# Shaping a minibinder for Roseateles cytochrome c

The target, cytochrome c from an unclassified Roseateles: MPSILAKSRSPLLALLCLAGALSGAQAQGAFKRPSDAVEYRQAGFELMATHFKRLNDMAQGKVPYDAKAVEDNMAVIAVVSKLPFTAFVPGSEKVKGSEALPEVWSQPAKFQEAADKLQAEVGKLQAAVKSGKQEDVKIAAGAVGQSCKACHDNFKQKGH

The starting binder, 63 residues in three helices: DDDDEFDELLENNPELFEELVAALQKKFGLVYEPEDLSGEDEERERKRMRIKIRILIQLYLQQ

Predicted structure:
């Protein structure tokens, strides 16, 4: 194989292309189709679940507590605890595959209260991570988990 | 729109998609397991992966 051009591709080139694409004025929560909003919020919640589980497993002692890894996961959690909530746009409640209950749109004050509670508990978790104290992180992660469950119990279709 | 351009870039450049996935797996532990997927499930998973890639790249650039 004489071609060496295939090995010159790098994440830097991809980042430069993405930076150009993101330099425009893009409003959060603007979606061409309701199905795009559903995919966006579900992708964001998948990231949250993945990174929260990793942080929580370390906090609970199921895997060794690595402060750098906890901080790295916390950075993702902080972003994706907010982004998906911008995607509960009108019309997206009817998309096939949406797991959101109609109450998200018929009880918007209650839904916003649940989102605010989750985001407040994520803020406390972030402060606990900054403290560097594993027991504080464990307590705060428990509160985040309870907030996730509380929102799901009222606003998410049950899997069973 | 910028989201459509990003989607087209990755759809038209599968090597770029794989390089971004590999880099984000290394940096953030991104999960991508495309085995045993077909039809609409594969398309949906790839679309969600493109969204996750965009979110994580934006986070990386803000750090």
């Amino acid at each position: 194989m004489p071609s060496i051009l295939a090995k010159s591709r790098s994440p830097l080139l991809a980042l430069l292309c993405l930076a150009g694409a993101l330099s425009g004025a893009q409003a959060q929560g603007a979606f061409k189709r309701p199905s795009d909003a559903v995919e966006y919020r579900q992708a964001g919640f998948e990231l949250m679940a993945t990174h929260f589980k990793r942080l929580n497993d370390m906090a609970q002692g199921k895997v060794p507590y690595d402060a750098k890894a906890v901080e790295d996961n916390m950075a993702v959690i902080a972003v994706v605890s907010k982004l998906p909530f911008t995607a509960f746009v009108p019309g997206s409640e009817k998309v096939k595959g949406s797991e959101a209950l109609p109450e998200v749109w018929s009880q918007p004050a209650k839904f916003q209260e649940a989102a605010d509670k989750l985001q407040a508990e994520v803020g406390k978790l972030q402060a606990a991570v900054k403290s560097g104290k594993q027991e504080d992180v464990k307590i705060a992660a428990g509160a985040v988990g309870q907030s996730c469950k509380a929102c799901h119990d009222n606003f998410k279709q049950k899997g069973h | 729109d910028d989201d459509d351009e990003f989607d087209e870039l990755l759809e038209n450049n599968p090597e770029l998609f794989e390089e971004l996935v590999a880099a984000l797996q290394k940096k953030f532990g991104l999960v991508y397991e495309p085995e045993d997927l077909s039809g609409e499930d594969e398309e949906r998973e790839r679309k969600r992966m493109r969204i996750k890639i965009r979110i994580l790249i934006q986070l990386y650039l803000q750090q």

The binder's third helix lies across a helical face of the target, running from acidic Asp36, Glu39 and Glu46 to nonpolar Leu47, Val76 and Leu83. The binder also touches the target's N-terminal stretch at Pro11 and Leu15.

None of these binders has been made or assayed; all structures and outcomes are computed. Each round makes replacements in the template, the best binder so far, which changes only when a variant improves on it.

## The third helix and its surroundings

Q: Round 1 makes Lys52Phe, Leu56Ile and Leu61Asp. Binder Lys52 pairs with target Glu46 and rests on Ala43 and Leu47; Leu56 meets target Leu47 and Val76; Leu61 grazes target Leu15. What happens?

A: Predicted binding is greatly reduced, and no reliable pose emerges. Phenylalanine cannot form a salt bridge, which may contribute, but the effects cannot be separated.

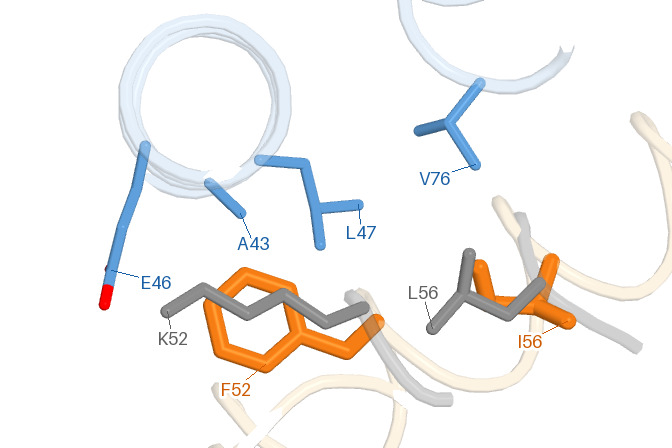
Lys52Phe and Leu56Ile near target Ala43, Glu46, Leu47 and Val76, with old side chains gray, new ones orange and target residues blue. Each close-up shows one of several predicted models, with close polar atoms joined by dashes; a bond that most other predictions lack is treated as absent in the text.

Q: Round 2 tries Phe6Val, Val31Leu and Lys47Leu. Binder Phe6 brushes target Leu18, and Val31 skims target Thr50 and Arg54. Binder Lys47 pairs with target Asp36 and touches Glu39, close to like-charged Arg33. How does this fare?

A: Predicted binding is sharply reduced. Leu47 of the binder still touches target Glu39, Leu31 stays marginal, and Val6 makes no lasting contact. Losing the Asp36 bridge may outweigh any relief from repulsion.

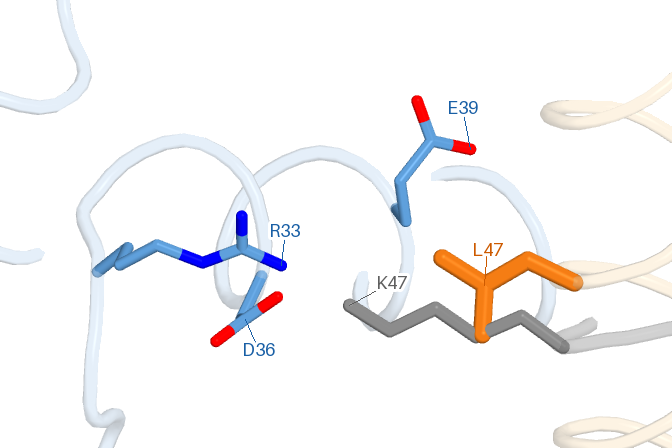
Lys47Leu beside target Arg33, Asp36 and Glu39.

Q: Round 3 combines Glu19Trp, Arg48Tyr and Ile55Asn. Binder Glu19 just reaches target Ala6, Arg48 bridges target Glu39 and Glu46, and Ile55 sits against target Leu47 and Leu83. What follows?

A: Predicted binding is much reduced, with no dependable placement. Removing a complementary charge and putting an amide on nonpolar surface are both plausible causes.

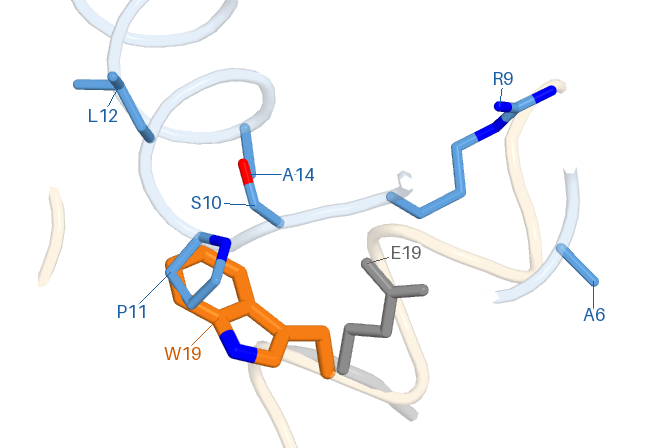
Glu19Trp, overlaid on the template's pose, near target Ala6, Arg9 and Pro11.

Q: Round 4 makes Asp4Gln, Phe28His, Lys52Asn and Ile55Asp. In order, the old residues contact target Lys32, Val76, Glu46 and Leu47. What is the effect?

A: Predicted binding is strongly reduced, and the pose is again uncertain. Neutral amides cannot keep the salt bridges to target Lys32 and Glu46, and burying aspartate against Leu47 is probably costly.

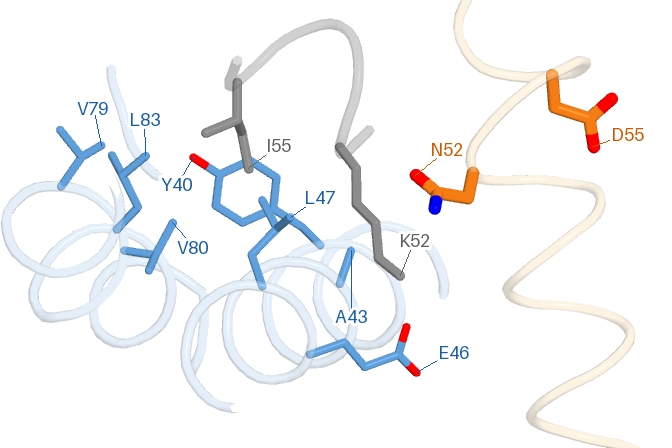
Ile55Asp and Lys52Asn, overlaid on the template's pose, near target Glu46, Leu47 and Leu83.

## The second and third helices

Q: Round 5 brings Leu16Ile, Leu20Val, Arg48Gly and Ile57Glu. Both leucines graze target Ala14, Arg48 pairs with target Glu39 and Glu46, and Ile57 touches target Leu15. Which way does it go?

A: Predicted binding is reduced. The new Ile16, Val20 and Glu57 all reach target Leu18, while Gly48 only skims target Ala43. Extra N-terminal packing seems not to repay the loss of arginine's salt bridges.

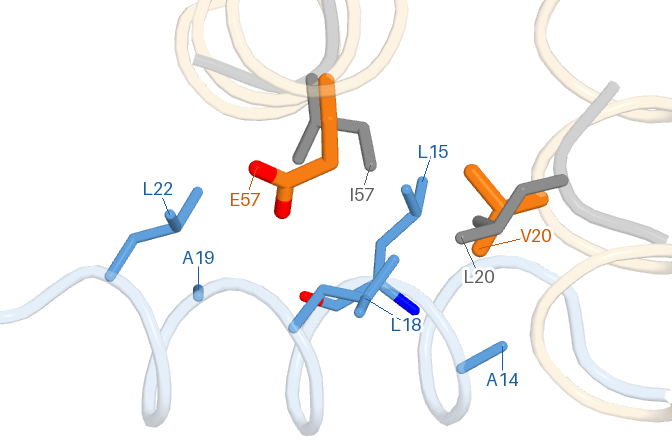
Ile57Glu and Leu20Val near target Ala14, Leu15 and Leu18.

Q: Round 6 tries Asp4Glu, Leu20Lys, Ala23Ile and Leu59Ile. Binder Asp4 pairs with target Lys32, Leu20 grazes target Ala14, Ala23 meets target Pro11, and Leu59 covers target Ala75 and Val76. What results?

A: Predicted binding is improved, and this becomes the template. The binder shifts, giving up target Pro11 and Leu15. Glu4 keeps the Lys32 bridge, Ile59 additionally reaches target Val79, and binder Lys27 pairs with target Asp72. A better fit on the helical face is a likely reason, though no single replacement can be credited.

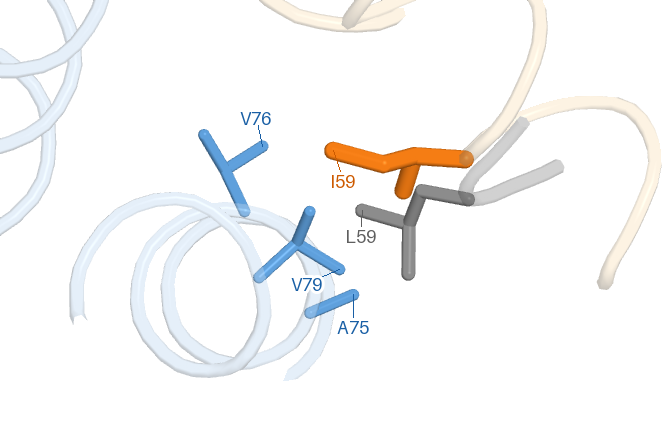
Leu59Ile against target Ala75, Val76 and Val79.

Q: Round 7 makes Gly29Tyr, Lys47Gln and Arg48His. Binder Gly29 hydrogen-bonds through its backbone to target Arg54, while the basic residues pair with target Asp36, Glu39 and Glu46. How does the design respond?

A: Predicted binding is greatly reduced. Tyr29 adds packing against target Arg54, Gln47 touches target Glu39, and His48 hydrogen-bonds to target Glu39 and Glu46. These largely neutral contacts appear to be poor substitutes for salt bridges.

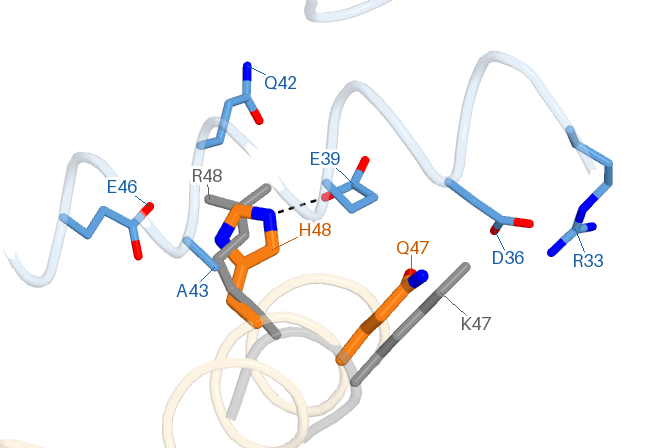
Arg48His and Lys47Gln near target Asp36, Glu39 and Glu46.

Q: Round 8 pairs Phe28Trp with Ile51Met. Binder Phe28 rests on target Val76, and Ile51 on target Glu39, Tyr40 and Ala43. What do these replacements do?

A: They reduce predicted binding. Trp28 gains target His51 and Asp72, and Met51 keeps the same partners. However, binder Ile55 loses target Leu83 and Ile59 loses target Ala75, suggesting disturbed packing nearby.

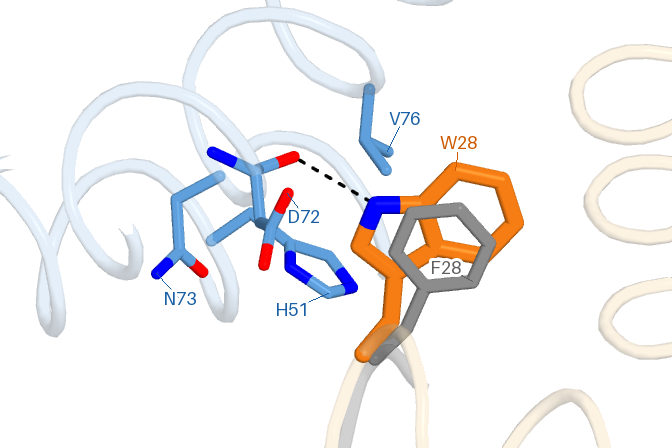
Phe28Trp beside target His51, Asp72 and Val76.

## The interface rim and outer surface

Q: Round 9 introduces Asp2Glu, Glu33Asn and Glu45Tyr, where the template makes no lasting target contact. What is the outcome?

A: Predicted binding is improved, and all three enter the template. The new residues also stay clear of the target, so contacts do not explain the gain.

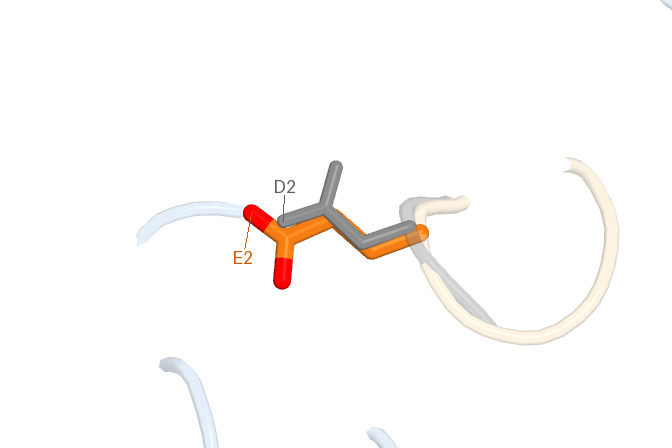
Asp2Glu, with the old binder overlaid on the new pose and no target residue close enough to draw.

Q: Round 10 makes Glu4Ile, Glu8Gln, Phe28Leu and Lys52Glu. Binder Glu4 pairs with target Lys32, Glu8 has no target partner, Phe28 meets target Asp72 and Val76, and Lys52 pairs with target Glu46. What happens?

A: Predicted binding is severely reduced, leaving no trustworthy pose. Repulsion between the new Glu52 and target Glu46 is one likely contributor.

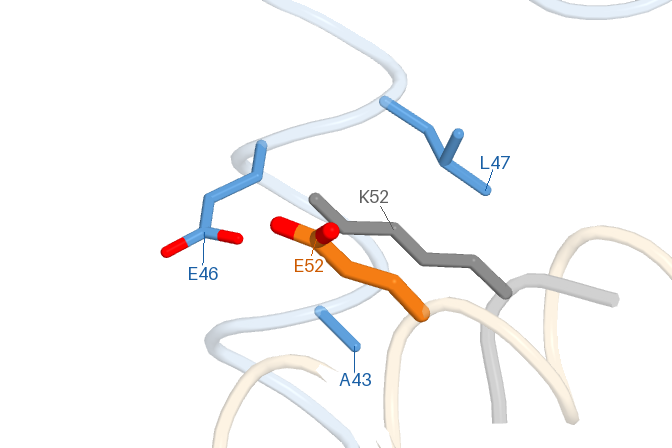
Lys52Glu, overlaid on the template's pose, near target Ala43, Glu46 and Leu47.

Q: Round 11 tries Arg46Glu and Gln62Asn, both at third-helix positions without persistent target contact. How do they fare?

A: With predicted binding improved, both join the template. Neither engages the target, and binder Arg48 loses its hydrogen bond to target Gln42, so the interface offers no clear explanation.

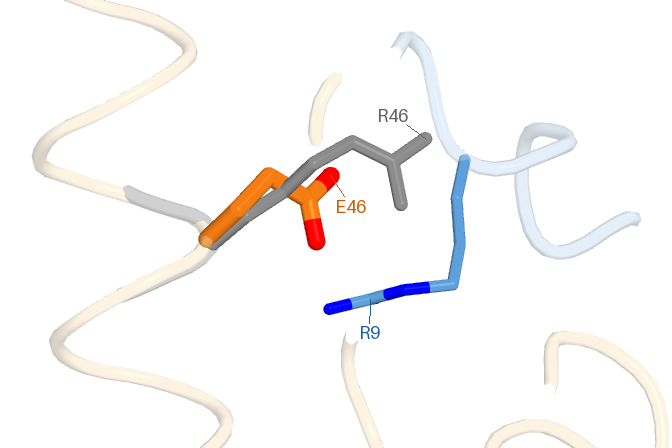
Arg46Glu near target Arg9, with the old binder overlaid on the new pose.

Q: Round 12 combines Phe17Leu, Arg50Glu, Arg54Phe and Ile55Ala. The first two positions lack target partners, binder Arg54 brushes target Tyr40, and Ile55 covers target Leu47 and Leu83. What follows?

A: Predicted binding is much reduced. The binder moves, its Glu4 loses target Lys32, and Ala55 scarcely reaches target Leu47. Alanine probably leaves a gap, though the other replacements may also matter.

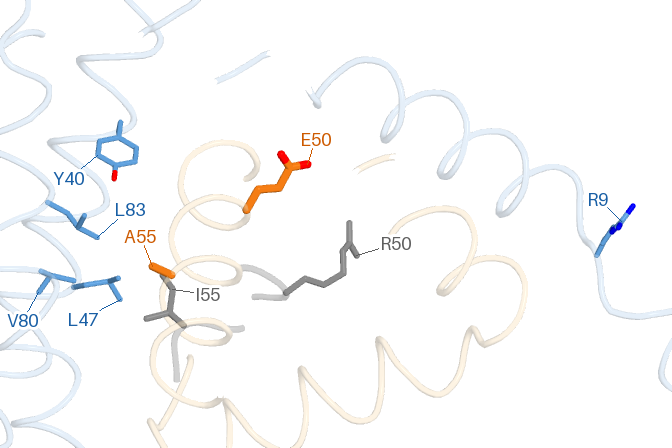
Ile55Ala and Arg50Glu with target Arg9, Tyr40, Leu47 and Leu83.

Q: Round 13 makes Glu42Gln and Arg50Ser. Neither old residue consistently touches the target. What is the effect?

A: Predicted binding is sharply reduced, and the pose shifts although neither new residue engages the target. Both rounds replacing binder Arg50 move the pose, hinting at a structural role, but neither isolates it.

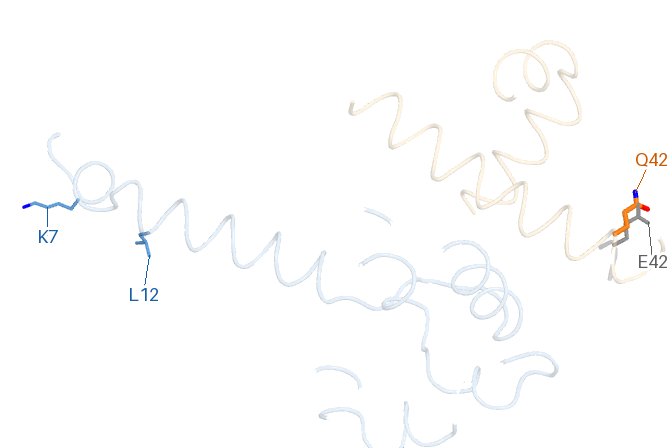
Glu42Gln near target Lys7 and Leu12.

## Around the target's Val76 and Glu46

Q: Round 14 pairs Leu10Met with Phe28Gln. Binder Leu10 is off the interface, while Phe28 lies against target Asp72 and Val76. Which way does it go?

A: Predicted binding is greatly reduced. Gln28 retains the backbone bond to target Arg54 but not the ring's packing, and binder Lys27 loses target Asp72. The ring probably steadies this edge.

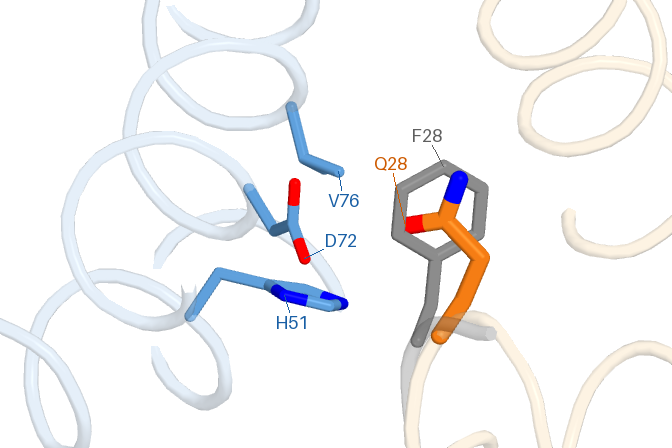
Phe28Gln beside target His51, Asp72 and Val76.

Q: Round 15 brings Leu10Phe, Glu18Tyr and Glu43Gln, all at positions without regular target partners. What results?

A: The variant shows reduced predicted binding. The new residues stay off the target, but binder Arg44 loses its bonds to target Glu39 and Gln42, so the effect may be indirect.

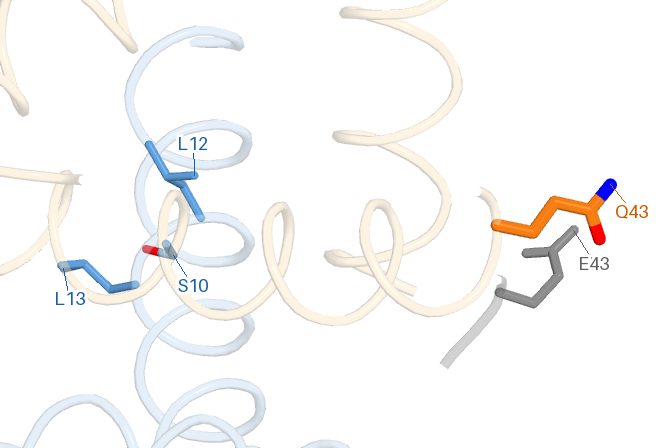
Glu43Gln near target Ser10, Leu12 and Leu13.

Q: Round 16 makes Leu37Phe, Glu43Asp and Lys52Arg. Only Lys52 engages the target, at Ala43, Glu46 and Leu47. How does this fare?

A: Predicted binding is reduced. Arg52 keeps the salt bridge to target Glu46 but no longer packs against it. Lysine may fit better, or aspartate may weaken the binder's helix.

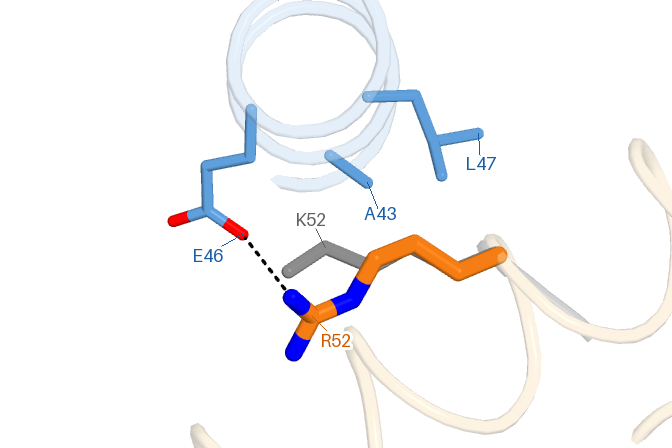
Lys52Arg against target Ala43, Glu46 and Leu47.

## The whole interface

The best design comes from round 11 and also carries the replacements of rounds 6 and 9. Its predicted binding is greatly improved over the start, with a confidently modelled interface.

Its sequence: DEDEEFDELLENNPELFEEKVAILQKKFGLVYNPEDLSGEDEERYEKRMRIKIRILIQIYLNQ

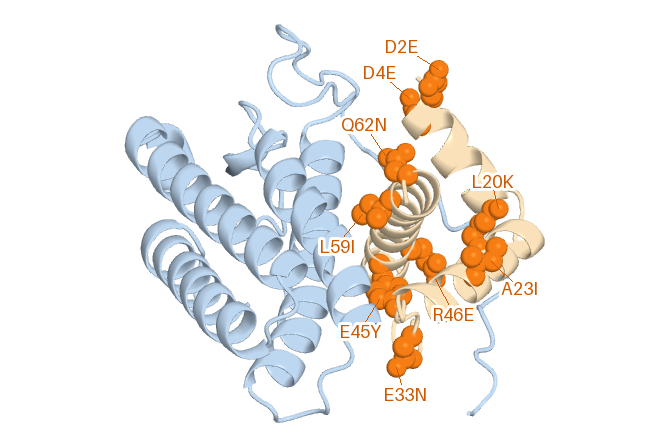
The final complex, with the target pale blue, the binder pale orange and side chains that differ from the start as orange spheres.

The predictions favor a third helix with a basic end and a nonpolar end. Binder Arg44, Lys47, Arg48 and Lys52 complement target Asp36, Glu39 and Glu46. Branched aliphatic Ile51, Ile55, Leu56 and Ile59 cover the target surface from Tyr40 and Leu47 to Val76, Val79 and Leu83.

At the edges, they favor phenylalanine at binder position 28 over target Val76, lysine at 27 facing target Asp72, and an acid at 4 facing target Lys32. The backbone at 28 and 29 hydrogen-bonds to target Arg54.

They disfavor designs that remove positive charge at binder positions 47, 48 or 52, make 55 small or polar, or replace Phe28 or Arg50. Because every round combines replacements, each of these preferences remains an inference.